Researcher: The target is a HicB-like antitoxin domain-containing protein: MIREFNVVIEKDSDGYFVASIPNLKGCHTQAKSLDILMVRIQEAAEICLEFENQDSPSTEFVGIQKIVVEV

The starting antibody Fv, numbered sequentially along its heavy (H:) and light (L:) chains, is: VH: EVQLVQSGAEVKKPGSSVKVSCKASGGSSNFLDFSWVRQAPGQGLEWMGGILDVFASTNYAQKFQGRVTITADESTSTAYMELSSLRSEDTAVYYCARPPSKRKPFGFDSWGQGTLVTVSS VL: NFMLTQPHSVSESPGKTVTISCTRSSGSIGSNYIYWYQQRPGSAPTTVIYRNTNRPSGVPDRFSGSIDSSSNSASLTISGLKTEDEADYYCQSHDLSTTLMVFGGGTKLTVL

Here is the predicted structure of the unmutated complex.
């Protein structure tokens, strides 16, 4: 069975790319390059899937929106 | 096959810091997963914190947050645990431990010999 | 966060069977893997069970691990007890969301 996940990627102030999978508990990593990052997030997802609750309701991805807040 | 060798016993005064090392040799050592577990005299095992390589994270038990720093040097396959603001109740044997692989990171198959840290006035 | 609770001590005669329990305080025992470590006096721990039921190479098959969802506990069972089995035994698990490791309080096994 093929599963699909959305990966959120950000770049921190030290130049690291940071990845997380919102729908997969605890699934995150980082790397200096996107190529390495994608390998590492795949590894993290494979580990996290062993602990996914099989009875959890699925959610449907709708979108990501950027908002601006003045502080 | 993997051997974890820790630095020697230390005697420290209250308020000081200690840094214990743990060097991995043999087997595959191309991952950075290390945990630190301590045991006070007559007491059980207590997890202090550790590095999870695949998750690129270093995590600390709440009890030690702010006093413990765990690092690793991949070029020497050596992990370090530094505990600051030492108190007498920090007197314990400190163990390093490693999982079998970065893909099975949530338990340990290798343990260091332990480092006795004694905190006395 | 959750706790793992073990009996403080158990004892049994050589050749008999002992079971050491490890009860999880919140959440399901089956949510995460359980590991078991043996520690003889003055020595570092060694692993006797990993990922609920598996034995590392060199651990005798008289050591077995199990999970019981009805009591929300894991168990280490040692059959054919030998005097060399006298040790402290710890269960351990993890919390994936917090990446914390949790040890049980430990059980002293006496073989009389």

Modeller: None of these binders has been made or tested; all structures and binding effects are predictions.

Researcher: L:H94 rests against the target's F51. Does L:H94Y reduce affinity?

Modeller: No, predicted affinity rises, and this variant becomes the reference. Tyrosine keeps the packing and hydrogen-bonds to the F51 backbone, probably anchoring that segment. H:P105 also meets F51, and H:K104 and L:S31 engage the target's E50 and N53.

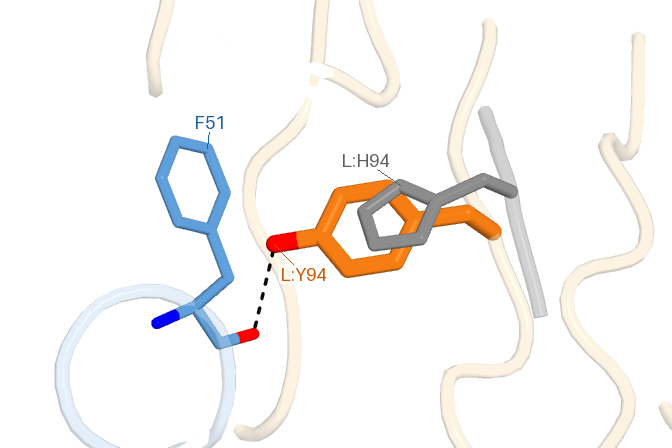
L:H94Y beside F51, with the old side chain gray, the new one orange and the target blue. Each close-up shows one of several predicted models, with close polar atoms joined by dashes; the description keeps to bonds found in a majority of the models.

Researcher: H:K102 and H:R103 form salt bridges with the target's E43, and H:R103 also with E46. Can H:K102I+H:R103Y out-bind the reference?

Modeller: No, it is predicted to fall far short, with no reliable binding pose. Removing two positive charges facing an acidic helix is the likely cause, though neither edit is isolated.

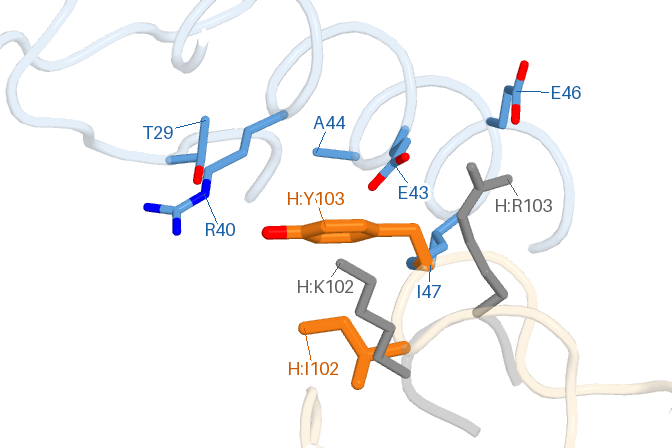
H:K102I+H:R103Y with the target's E43, E46 and I47.

Researcher: H:V54 lies against the target's E43, A44 and I47, while L:S31 bonds to N53 backbone to backbone. Does H:V54T+L:S31L hold on more tightly?

Modeller: Seemingly not; its modelled grip is similar, so the reference stays. Those contacts persist, and leucine adds the target's E52 and Q54. Threonine's valine-like shape may explain its fit.

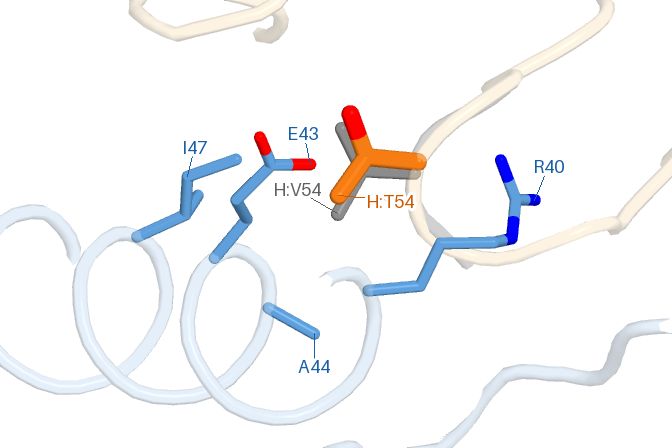
H:V54T among the target's R40, E43, A44 and I47.

Researcher: L:N32 hydrogen-bonds to the F51 backbone. Does L:N32L help or hurt?

Modeller: It hurts predicted binding badly. Leucine finds no lasting contact, and the bridge from H:R103 to E43 disappears. The likely problem is that leucine's side chain cannot donate a hydrogen bond.

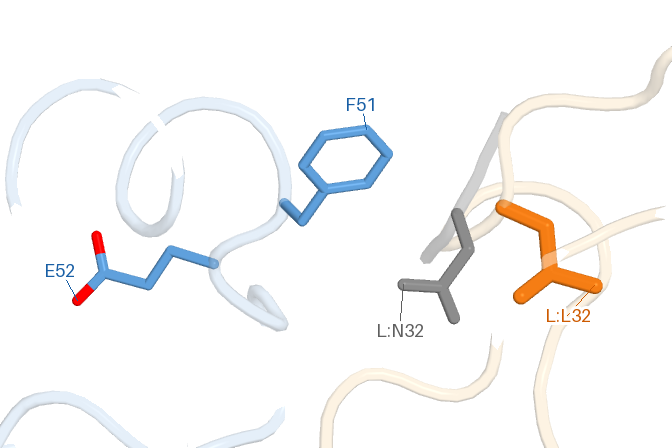
L:N32L near the target's F51 and E52.

Researcher: H:F55 nestles against the target's H28, A44, I47 and C48. Does H:F55N strengthen or weaken the complex?

Modeller: It greatly weakens the predicted complex, leaving no dependable pose. A small polar amide presumably cannot cover this largely hydrophobic patch as the ring does.

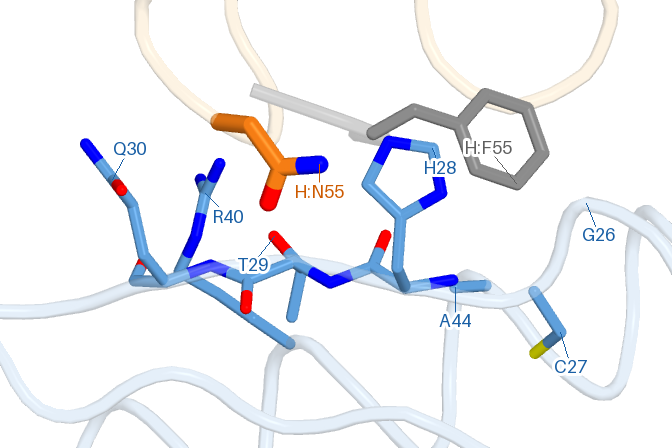
H:F55N, overlaid on the earlier pose, near the target's H28, T29 and A44.

Researcher: L:S31 bonds to N53, and L:Y94 holds F51. Is the binder worse after L:S31T+L:Y94R?

Modeller: Yes, it is expected to bind far worse, and its placement is uncertain. Arginine may be a poor substitute for a ring beside F51, but either edit could contribute.

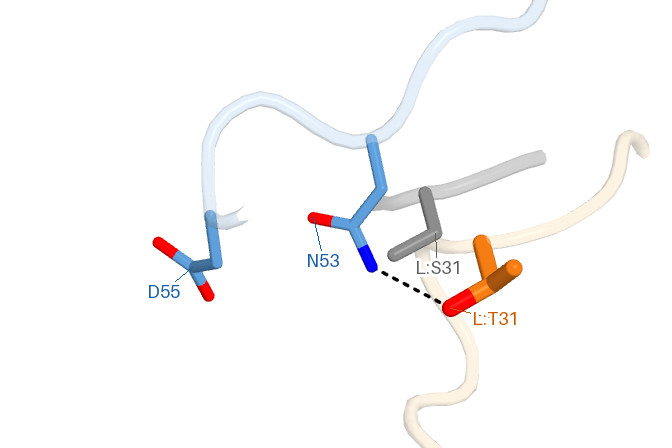
L:S31T beside the target's N53 and D55.

Researcher: H:V54 sits on the helix and makes a backbone hydrogen bond to the target's T29; L:Y35 only grazes F51. Does H:V54N+L:Y35L reduce affinity?

Modeller: Yes, computed affinity drops sharply, and no convincing pose emerges. Asparagine may fit valine's niche badly, or the lost tyrosine may support neighbouring loops.

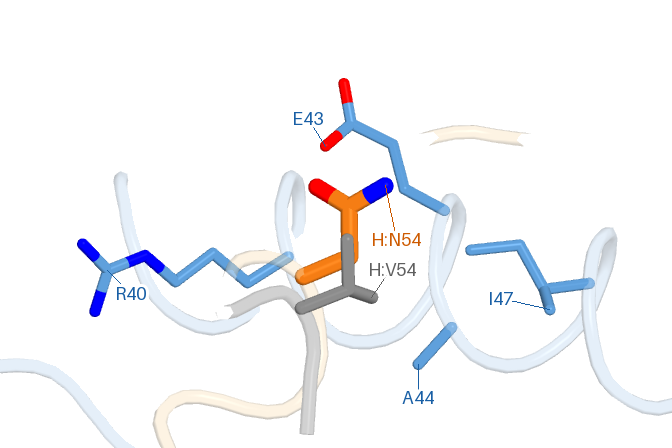
H:V54N with the target's R40, E43, A44 and I47.

Researcher: H:P105 touches I47 and F51. Can H:P105W out-bind the reference?

Modeller: No, it falls far short in the prediction, without a settled pose. Tryptophan may be too bulky here, and the loop may need proline's rigidity.

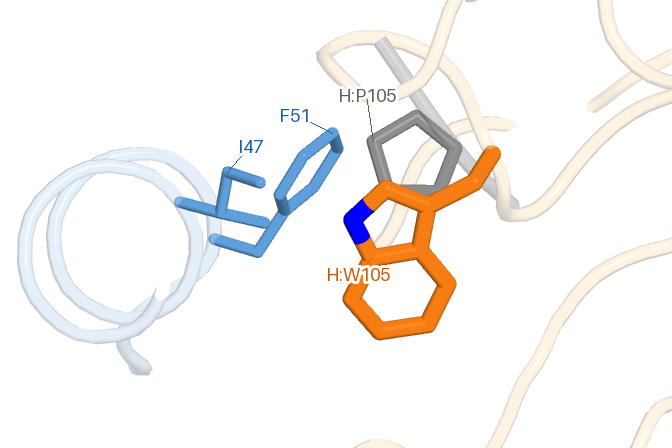
H:P105W beside the target's I47 and F51.

Researcher: L:S31 and L:Y94 bond to the backbones of N53 and F51. Does L:S31N+L:Y94F hold on more tightly?

Modeller: Seemingly not; its predicted grip loosens. Asparagine touches and hydrogen-bonds to N53, but phenylalanine has no stable contact, and H:P105 leaves F51. The missing tyrosine hydroxyl is a plausible cause, although this pair alone cannot establish that.

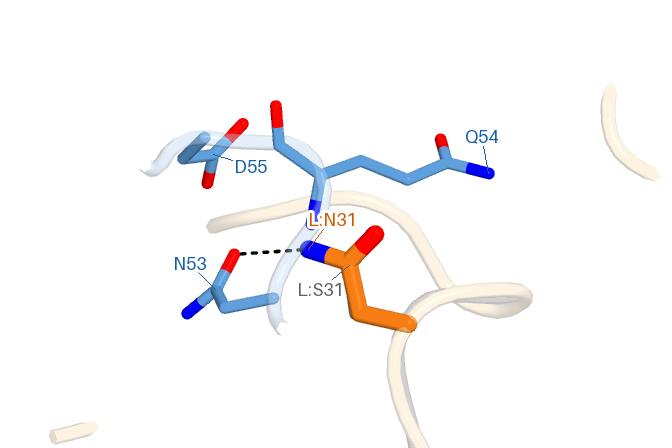
L:S31N near the target's N53, Q54 and D55.

Researcher: Given that backbone bond from L:S31 to N53, does L:S31N alone help or hurt?

Modeller: Neither, by prediction, and the reference stands. The bond survives, probably because it needs no particular side chain. That points to L:Y94F as the damaging edit in the previous pair.

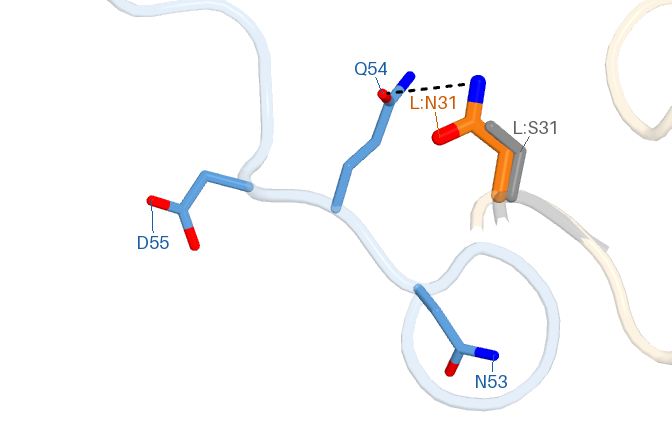
L:S31N with the target's N53, Q54 and D55.

Researcher: H:F106 leans on F51. Does H:F106L strengthen or weaken the complex?

Modeller: It weakens the modelled complex severely, with no trustworthy pose. Leucine is still hydrophobic, so the ring's size and flat face seem to matter.

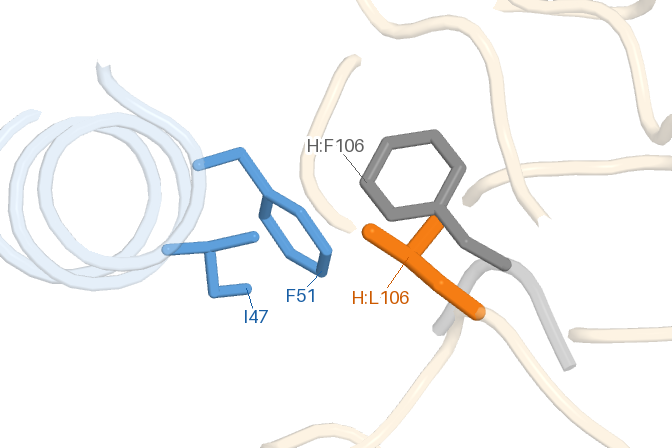
H:F106L near the target's I47 and F51.

Researcher: L:T99 has no consistent contact with the target. Is the binder worse after L:T99H?

Modeller: No, it is predicted to bind better and becomes the reference. Histidine reaches the target's G26 and H28 and hydrogen-bonds to the G26 backbone. Its longer reach apparently adds a foothold that outweighs the lost bond from L:N32 to F51.

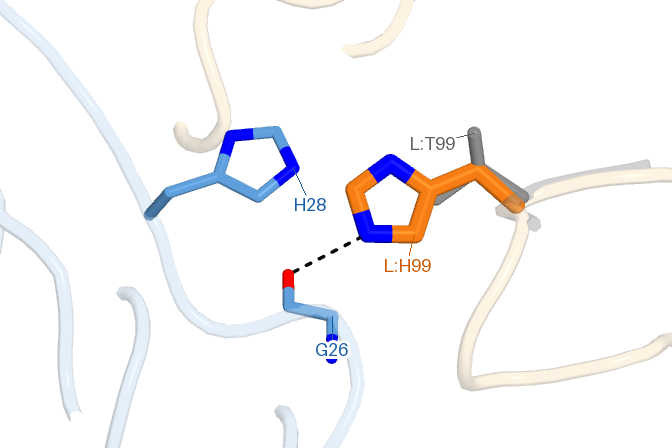
L:T99H beside the target's G26 and H28.

Researcher: H:F55 covers A44, I47 and C48, and H:A56 touches the target's Q30. Does H:F55N+H:A56E reduce affinity?

Modeller: Yes, predicted affinity falls steeply, and the pose is unresolved. H:F55N is already very damaging alone, so lost hydrophobic packing could suffice; glutamate's own effect is unclear.

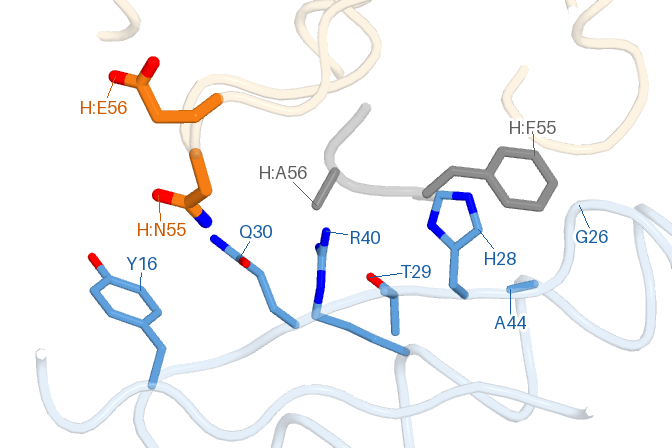
H:F55N+H:A56E, overlaid on the earlier pose, near the target's H28, Q30 and A44.

Researcher: L:M101 makes no lasting target contact. Can L:M101I out-bind the reference?

Modeller: No, its computed binding falls short. Isoleucine makes none either, while H:K104 loses its packing against E50 and L:S31 its bond to N53. Direct contacts don't explain this; the branched side chain may disturb the loop.

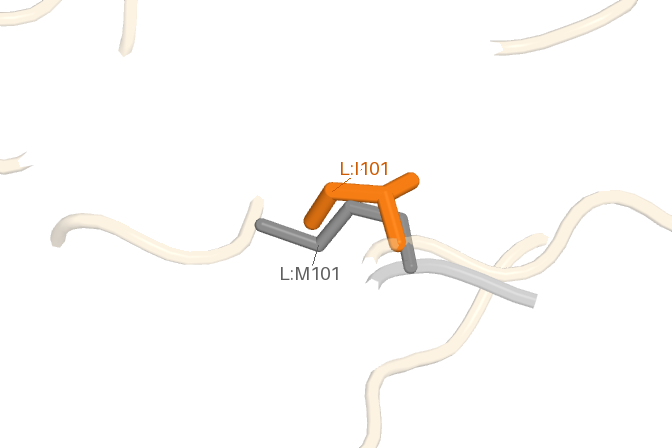
L:M101I, with no target residue close enough to draw.

Researcher: H:S57 just brushes H28, as L:G30 does N53. Does H:S57N+L:G30N hold on more tightly?

Modeller: Seemingly not; its modelled grip loosens greatly. Neither asparagine engages steadily, the binder shifts, and H:K104 loses E50. One or both positions may need a small residue.

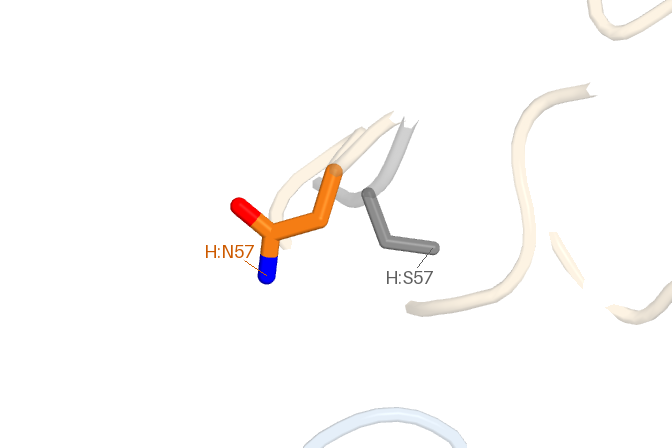
H:S57N, with the old binder overlaid on the new pose and no target residue close enough to draw.

Researcher: L:Y94 holds F51, and L:L96 lies against C48 and E52. Does L:Y94L+L:L96Y help or hurt?

Modeller: It hurts greatly in the prediction. The new tyrosine reaches F51, but L:L94 has no steady contact and H:P105 loses F51. A ring at L:96 apparently cannot replace the hydrogen-bonded one at L:94, though the edits are not separated.

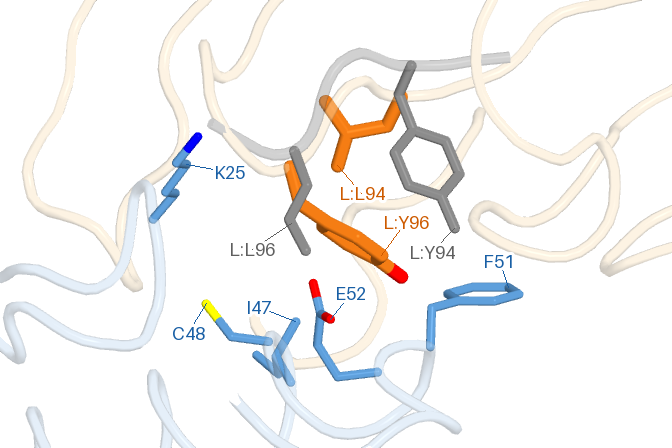
L:Y94L+L:L96Y with the target's C48, F51 and E52.

Researcher: H:K104 touches E50 and forms a salt bridge with it; L:T98 has no regular target partner. Does H:K104E+L:T98V strengthen or weaken the complex?

Modeller: It strengthens the predicted complex, and both edits enter the reference. Glutamate gives up the bridge and settles against F51, valine has no stable contact, and L:N32 regains its bond to F51. A better fit around F51 may outweigh the lost charge pair, but neither edit can be credited alone.

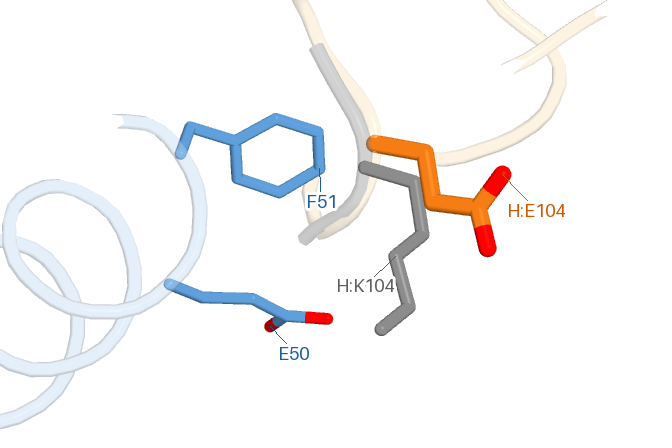
H:K104E beside the target's E50 and F51.

Researcher: L:Y94 still presses against F51 and bonds to its backbone. Is the binder worse after L:Y94H?

Modeller: Yes, it is expected to bind worse. Histidine makes no persistent contact here, and both H:P105's packing and L:N32's bond at F51 go. Tyrosine seems to organize this whole cluster.

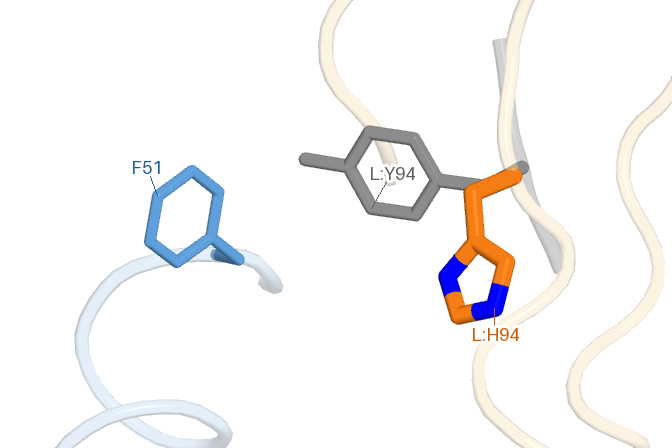
L:Y94H beside the target's F51.

Researcher: Which design comes out best?

Modeller: The one carrying H:K104E+L:H94Y+L:T98V+L:T99H, predicted to bind far better than the start, with a confidently modelled interface: VH: EVQLVQSGAEVKKPGSSVKVSCKASGGSSNFLDFSWVRQAPGQGLEWMGGILDVFASTNYAQKFQGRVTITADESTSTAYMELSSLRSEDTAVYYCARPPSKREPFGFDSWGQGTLVTVSS VL: NFMLTQPHSVSESPGKTVTISCTRSSGSIGSNYIYWYQQRPGSAPTTVIYRNTNRPSGVPDRFSGSIDSSSNSASLTISGLKTEDEADYYCQSYDLSVHLMVFGGGTKLTVL

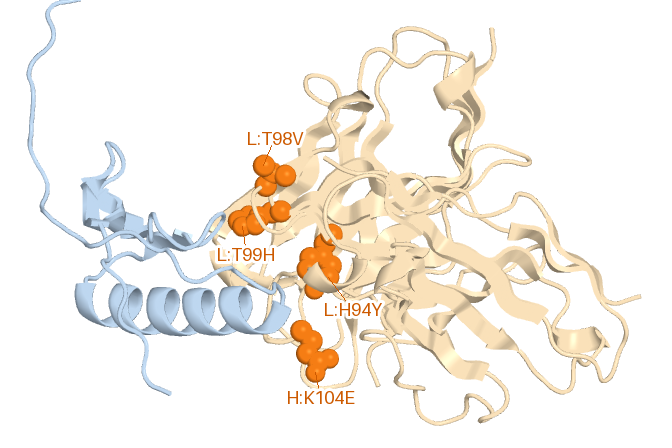
The final complex, with the target pale blue, the binder pale orange and side chains that differ from the start as orange spheres.

Researcher: What does this target want from a binder?

Modeller: The predictions favor enclosing the target's F51 with rings: L:Y33, H:P105, H:F106 and L:Y94, whose hydroxyl appears to secure the backbone. They favor a large hydrophobic residue at H:55 and a compact branched one at H:54 against A44 and I47, with positive charge at H:102 and H:103 facing E43 and E46. Hydrogen-bonding side chains at L:32 and L:99 suit the exposed backbone of F51 and G26.

L:31 tolerates some variety, and the H:104 salt bridge appears dispensable. The predictions argue against removing the central aromatics or the L:Y94 hydroxyl, putting bulk at H:105, or enlarging H:S57 and L:G30 together. Even a residue without steady target contact, such as L:M101, can be costly to change.